Minibinder design against ScpB

The target was SMC-Scp complex subunit ScpB from a Candidatus Woesearchaeota archaeon, possibly a single domain of it.

Target sequence: MKELKSKIEAVLFCIPEGVDTKKLARVCGIGSAGHVKTALQEMRKEFEESERGVRLMEKEGIWKFAIPDLHVPLVKEAAKPEIEKAILETLAFIAYKKSAKQSEVVKVRSNKAYNHIKHLEDHGFITAKQKGKTRLLSPTKKFYEYFNLREDEDIKVED

Starting binder: SEEEDLKKLKKINKELIKLLEKIEKASEEEKEKLVKEYLRKFRKGKKILKRHPNPKAEEYGQMFVLGLLAIRSPERKGITSIEEVIEKAKKLN

Modelled complex:
Amino acid sequence: MKELKSKIEAVLFCIPEGVDTKKLARVCGIGSAGHVKTALQEMRKEFEESERGVRLMEKEGIWKFAIPDLHVPLVKEAAKPEIEKAILETLAFIAYKKSAKQSEVVKVRSNKAYNHIKHLEDHGFITAKQKGKTRLLSPTKKFYEYFNLREDEDIKVED
Amino acid sequence: SEEEDLKKLKKINKELIKLLEKIEKASEEEKEKLVKEYLRKFRKGKKILKRHPNPKAEEYGQMFVLGLLAIRSPERKGITSIEEVIEKAKKLN
């Protein structure tokens, strides 16, 4: 159990987006996803009861480390941004439109948006679908998971 | 008219700024209620934006999404803080 918890902790440290119990079992060399789930539930309680800098969180079967709200200002000040502000603004525009023409994004955000769109595509935050002479850009499932959004509740607009 | 819709968006923006200020100070129990109100006003604003796609009006849509990201992902590195979103939203009006 202690050795298994140590392996799980190491794997989660290296995979900030989180991992399900089946993958954890495979990576840790354990034949039982149920054994891994038991270890994770114990670790979550242990992290909550201690004065640690991180907590263990679960959403829809995906387990990850997260920063307690108390420490968010500290971390934001100390760490480099994962997404540059200008790129984040372009992503926000695409998410606002939910399905945006690339030509429209470039017109609103400037020619720099071509590089923003490439970055967002390469990192899996948006997808593109060809439509005539332009492409339609839409947020991916990774976008919603990364920002803790619910596609059908947070950004959905009825047509 | 586009001028009337823009005035409505500016009003919604002011309301969302006030909600962001409350959310920043709120307990976890209070946050859930305030976030539901934020989403309600967000959707109202988006309906207006669909009627008159206008470059100035679309800046409001972008800003409203940035606010939502700040609310939902305070732990993410490089996410504009609620405080910074408030500052940007005030300048937009």
């Amino acid at each position: 159990m202690k050795e298994l918890k140590s392996k799980i902790e190491a794997v989660l440290f290296c995979i900030p987006e989180g991992v399900d119990t089946k993958k954890l079992a495979r990576v840790c060399g354990i034949g039982s996803a149920g054994h891994v789930k038991t270890a994770l539930q114990e670790m979550r309680k242990e992290f909550e009861e201690s004065e640690r800098g991180v907590r263990l969180m679960e959403k829809e079967g995906i387990w990850k480390f997260a920063i307690p709200d108390l420490h968010v200002p500290l971390v934001k000040e100390a760490a480099k941004p994962e997404i540059e502000k200008a790129i984040l603004e372009t992503l926000a525009f695409i998410a606002y439109k939910k399905s945006a023409k690339q030509s429209e994004v470039v017109k609103v955000r400037s020619n720099k948006a071509y590089n923003h769109i490439k970055h967002l595509e390469d990192h899996g935050f948006i997808t593109a679908k060809q439509k005539g002479k332009t492409r339609l850009l839409s947020p991916t499932k990774k976008f919603y998971e990364y920002f803790n959004l619910r596609e059908d509740e947070d950004i959905k607009v009825e047509d | 008219s586009e001028e009337e819709d823009l005035k409505k968006l500016k009003k919604i923006n002011k309301e969302l700024i006030k909600l962001l200020e409350k959310i920043e100070k709120a307990s976890e129990e209070e946050k859930e209620k305030l976030v539901k109100e934020y989403l309600r006003k967000f959707r109202k604003g988006k309906k207006i934006l669909k009627r008159h796609p206008n470059p100035k009006a679309e800046e409001y849509g972008q800003m409203f999404v940035l606010g939502l990201l700040a609310i939902r992902s305070p732990e993410r590195k490089g996410i504009t803080s609620i405080e910074e979103v408030i500052e940007k939203a005030k300048k937009l009006n």

All structures and binding effects here were computed, not measured, and could be mistaken.

The binder mutant K50->L/I79->V was worth a look, because it left predicted binding unmoved. In helix 2, L50 traded a salt bridge with target D159 for packing on target V157. The smaller V79, in a loop, kept target F147, lost target L88 and made a backbone hydrogen bond to target K76. Gains and losses may have cancelled, and the starting design remained the reference.

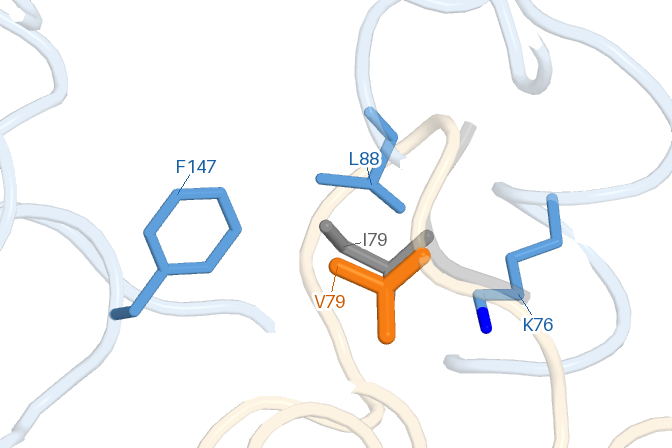
Binder I79->V near target K76, L88 and F147, with the old side chain gray, the new one orange and target residues blue. Only one of the repeated predictions is pictured each time, with dashes for its possible hydrogen bonds; some don't hold up in repeat predictions, and the text doesn't count them.

R43->Y/R72->K: probably a neutral change, by prediction. Y43 preserved the hydrogen bond to the backbone of target E153 and added packing on target K156. In helix 3, K72 still lay against target L149 but lost arginine's links to N148 and D154. Neither swap was kept.

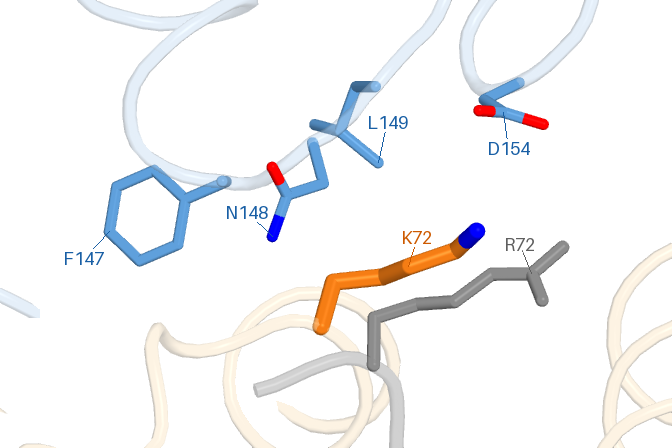
Binder R72->K with target F147, N148, L149 and D154.

So, L6->W/K46->V versus the reference: the mutant was predicted to bind tighter, and became the new reference. V46 gave up lysine's hydrogen bond to the target Y96 backbone but still packed on Y96 and V157, a greasy patch that plausibly suited a compact, uncharged side chain. Position 6, in helix 1, had no steady target contact before or after, though an indirect contribution could not be excluded.

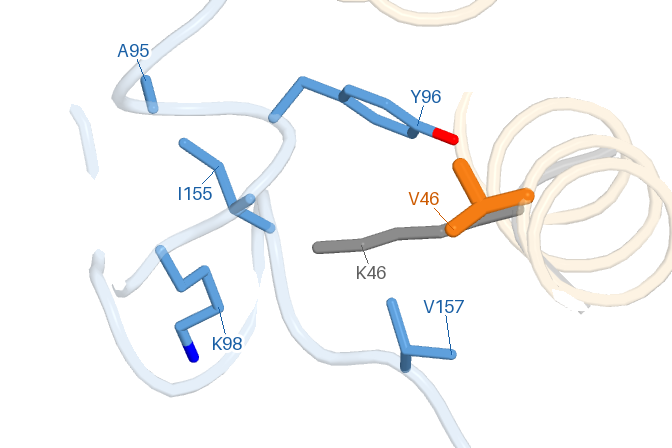
Binder K46->V among target A95, Y96, K98, I155 and V157.

Q62->I merited a look, because it improved predicted binding. This helix 3 residue kept its packing on target E89 and F93 while losing a hydrogen bond to R109, and binder F42 and K50 picked up target I155 and V157. As a lone swap, it suggested that a nonpolar surface beside F93 was worth more than the hydrogen bond. It was carried forward.

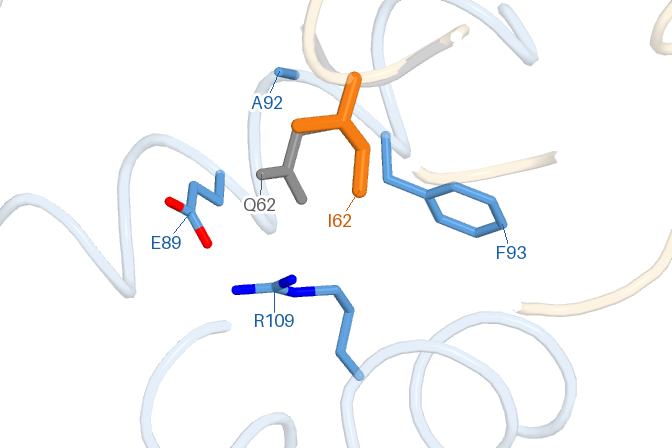
Binder Q62->I by target E89, A92, F93 and R109, with the old binder overlaid on the new pose.

E58->Y/R72->K: probably a better binder, according to the model, and both swaps joined the reference. In helix 3, E58 had formed a salt bridge with target K97 but sat near the like-charged E104. Y58 gave up that bridge, hydrogen-bonded to E104 and packed on F93, Y96 and V108. K72 held the salt bridge to target D154 without arginine's closeness to target R150. Either relief of repulsion could have helped.

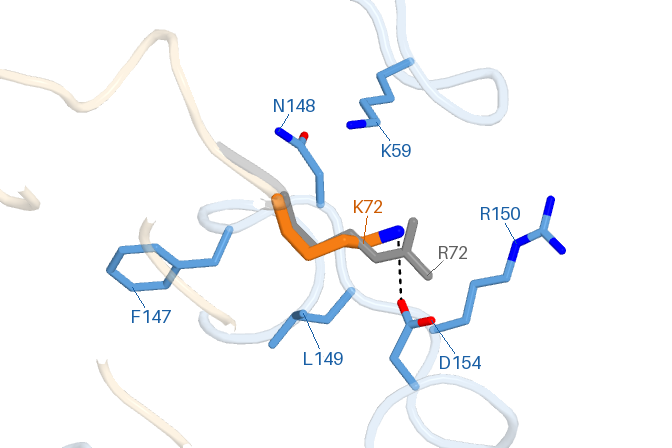
Binder R72->K with target K59, F147, N148, L149, R150 and D154.

L39->K/I82->F versus the reference: the two were expected to bind alike, so the reference stood. K39, in helix 2, added a salt bridge to its packing on target D154, while position 82 in helix 4 made no lasting target contact either way. Binder K72 already paired with D154, so a second positive charge may have had little to offer.

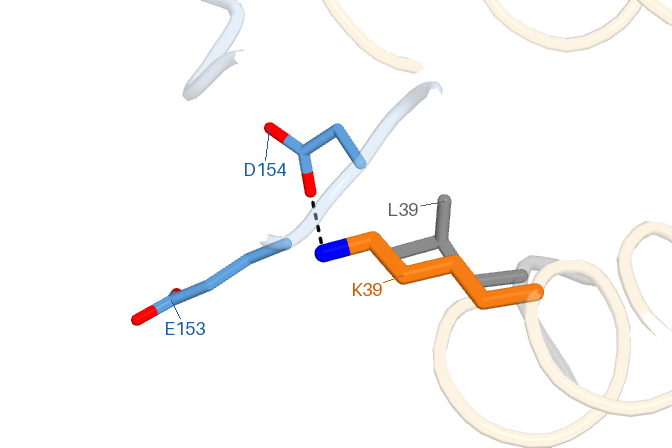
Binder L39->K beside target E153 and D154.

R43->D/K50->F deserved a look, because it impaired predicted binding. D43 lost the hydrogen bond to the target E153 backbone and only grazed K156. F50 packed on target Y96, K97 and E158 but gave up V157 and the bond to Y96's backbone, and binder V46 and Y58 also lost Y96. The bulky ring may have disturbed that cluster, or the aspartate may have suited the acidic target loop poorly. The mutant was dropped.

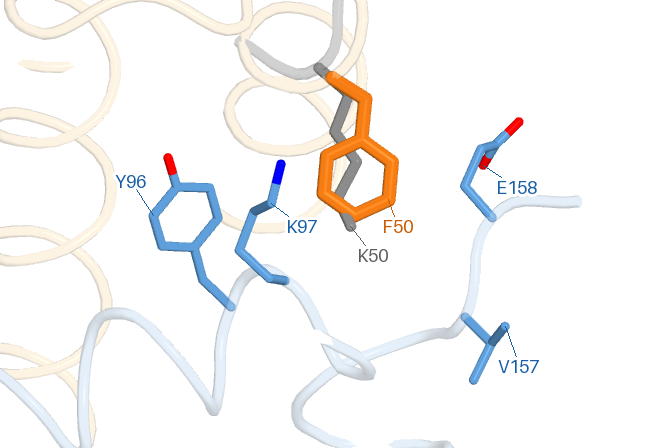
Binder K50->F with target Y96, K97, V157 and E158.

G61->M/I62->K: probably a worse binder in the model, and not retained. In helix 3, M61 reached target F93 and Y96, but binder L49 and Y58 lost Y96, suggesting crowding. K62 gained a salt bridge with target E89 at the price of leaving F93 and approaching the positive R109, which fitted the earlier preference for a nonpolar residue there.

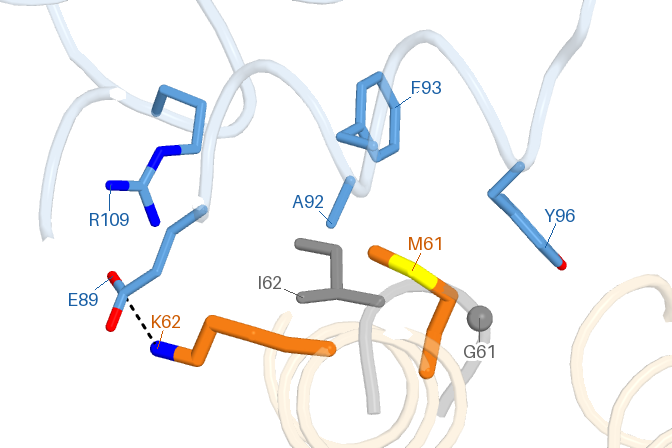
Binder G61->M/I62->K facing target E89, A92, F93, Y96 and R109.

So, V65->I/E75->L versus the reference: predicted binding was about the same, and neither swap stayed. I65, in helix 3, packed on target A92 and Y96 just as valine had. In the loop, L75 abandoned a salt bridge with target K64 and a hydrogen bond to N148, resting on target K76 instead. The pose shifted, and new contacts from binder I79 and T80 may have compensated.

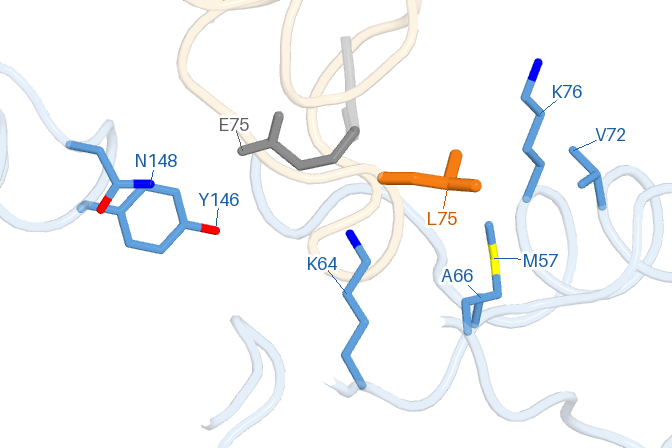
Binder E75->L with target M57, K64, A66, V72, K76, Y146 and N148.

K72->R/K88->R was worth a look, because it weakened computed binding. R72 kept the target D154 salt bridge but lost a backbone hydrogen bond to K59 and again approached R150. In helix 4, R88 kept the salt bridge to target E89 and added packing. Repulsion from R150 was possible, but these small changes did not clearly explain the loss. Both lysines stayed.

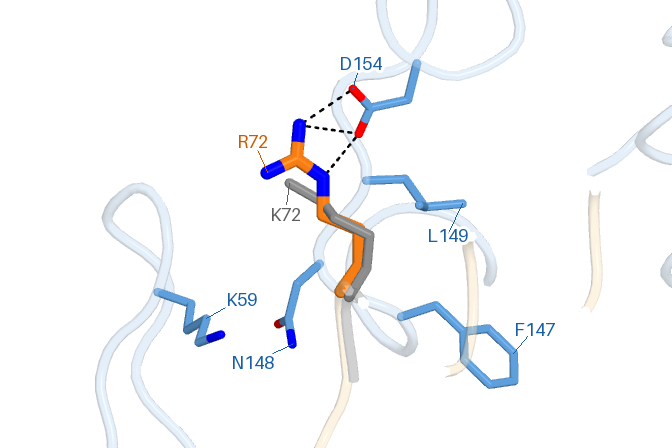
Binder K72->R near target K59, F147, N148, L149 and D154.

L49->Q/L69->N: probably a far worse binder, as modelled, and discarded. Q49, in helix 2, still touched target Y96. In helix 3, N69 kept target F147 but lost F143. The pose shifted, and binder L68 and S73 lost target I155 and F147. Both swaps put a polar amide against aromatic rings, likely paying to shed water while losing hydrophobic packing.

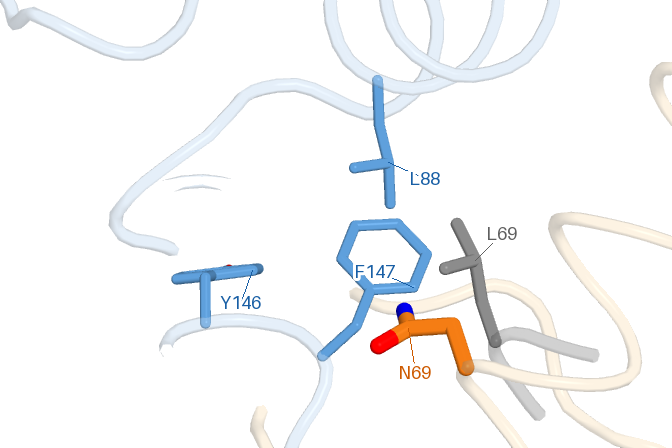
Binder L69->N by target L88, Y146 and F147, with the old binder overlaid on the new pose.

K72->Y/E75->T versus the reference: the mutant was predicted to bind more weakly, and was set aside. Y72 kept target N148 and L149 but could not form the D154 salt bridge, and T75 made no steady target contact. Since E75 had been replaced earlier without net cost, the missing charge at 72 was the likelier cause.

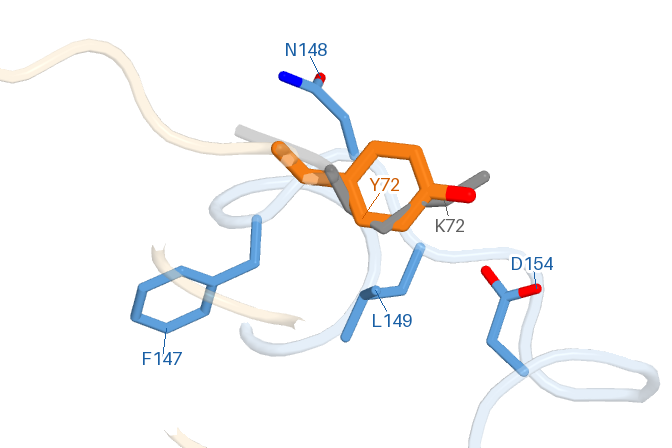
Binder K72->Y by target F147, N148, L149 and D154, with the old binder overlaid on the new pose.

Y58->L/R76->M warranted a look, because it reduced predicted binding. L58 retained the packing on target F93, Y96 and V108 but had no hydroxyl for E104. In the loop, M76 lost arginine's hydrogen bonds to the backbones of target P16 and Y146 and moved onto L88 and F147. Both sites seemed to want a donor alongside their packing, although the effects were not separated. The reference was unchanged.

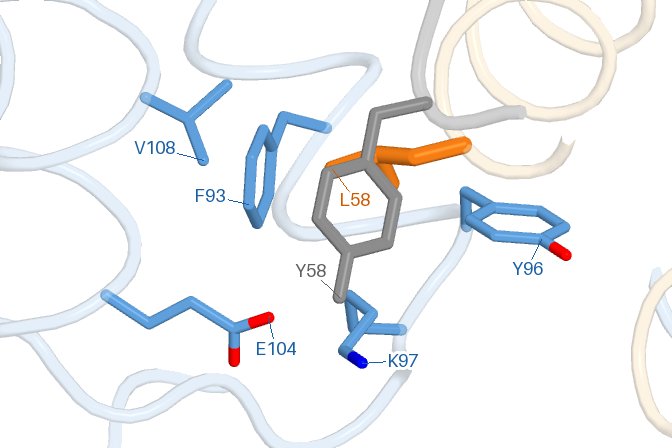
Binder Y58->L with target F93, Y96, K97, E104 and V108.

S73->A: probably a neutral change, on the computed evidence, and not adopted. This loop residue packed on target F147 in both forms, so the serine hydroxyl appeared dispensable.

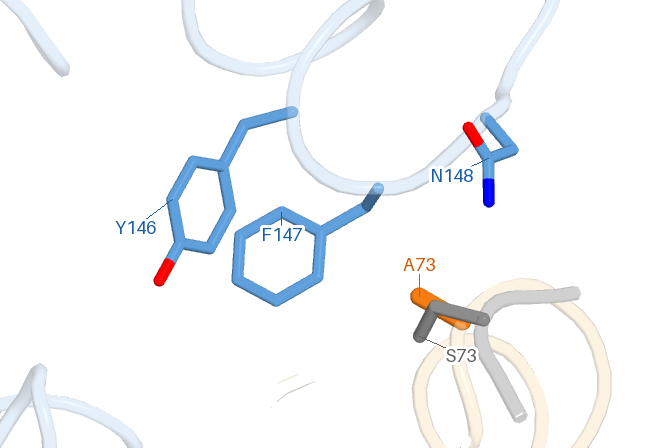
Binder S73->A beside target Y146, F147 and N148.

So, L69->W/R76->K versus the reference: weaker binding was predicted, and the mutant was passed over. W69 added target L88, L91 and A92 to F143 and F147, but binder L66 lost L88 and binder Y58 lost Y96. K76 packed on target Y146 without arginine's hydrogen bonds. The large indole may have displaced its neighbors despite touching more of the target.

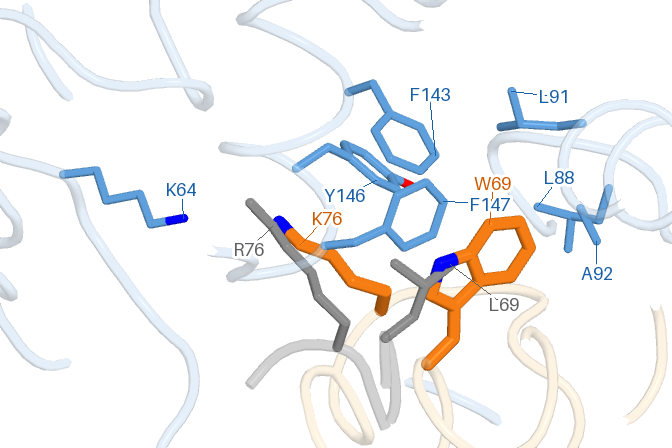
Binder L69->W/R76->K with target K64, L88, L91, A92, F143, Y146 and F147.

G61->A/R76->K was worth a look, because it strengthened predicted binding, and it became the reference. A61 packed on target Y96, which glycine had only brushed, and alanine generally stabilizes a helix too. K76 packed on target Y146 and bonded to its backbone, losing P16 but escaping the like-charged K64. The credit could not be divided, but lysine's presence here made W69 the stronger suspect in the preceding mutant.

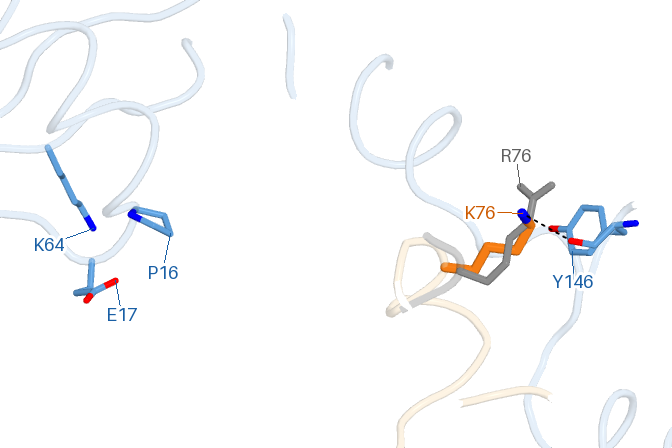
Binder R76->K near target P16, E17, K64 and Y146.

K72->R/S73->A: probably a neutral change in predicted binding, so the reference held. R72 kept target N148, L149 and D154 while again nearing R150. A73 lost a hydrogen bond to the target F147 backbone but kept the packing. Arginine at 72 was therefore not consistently costly.

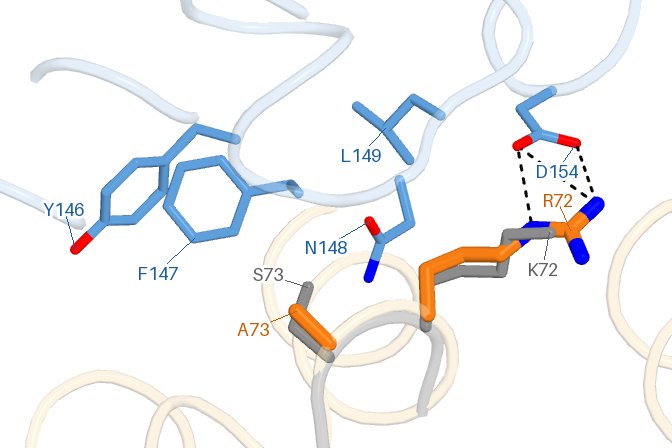
Binder K72->R/S73->A with target Y146, F147, N148, L149 and D154.

The best design carried L6->W/K46->V/E58->Y/G61->A/Q62->I/R72->K/R76->K. It was predicted to bind far better than the start, with a confidently modelled interface.

Final binder: SEEEDWKKLKKINKELIKLLEKIEKASEEEKEKLVKEYLRKFRKGVKILKRHPNPKAYEYAIMFVLGLLAIKSPEKKGITSIEEVIEKAKKLN

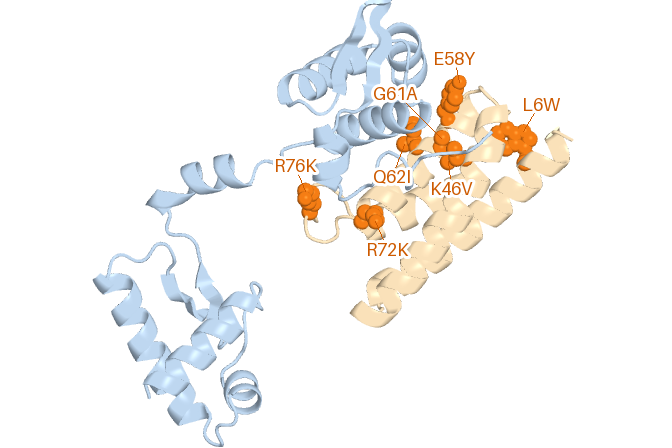
The whole final complex, with the target pale blue, the binder pale orange and side chains that differ from the start as orange spheres.

Overall, the predictions favored a close-fitting hydrophobic face. Binder V46, L49, Y58 and A61 surrounded target Y96, and I62, V65, L66 and L69 covered the surface formed by target L88, A92, F93, F143 and F147. The preferred side chains were small at 61, branched and nonpolar at 62, and leucine at 49 and 69. Around that core, the predictions favored a tyrosine at 58 reaching target E104, a positive charge at 72 for target D154, and donors at 43 and 76 for the backbones of target E153 and Y146. Binder positions 39, 65, 73 and 75 tolerated the substitutions tried.

The things to avoid, all inferred from paired swaps, were polar residues at 49 and 69, bulky ones at 50, 61 and 69, an acid at 43, a positive charge at 62 and loss of the charge at 72.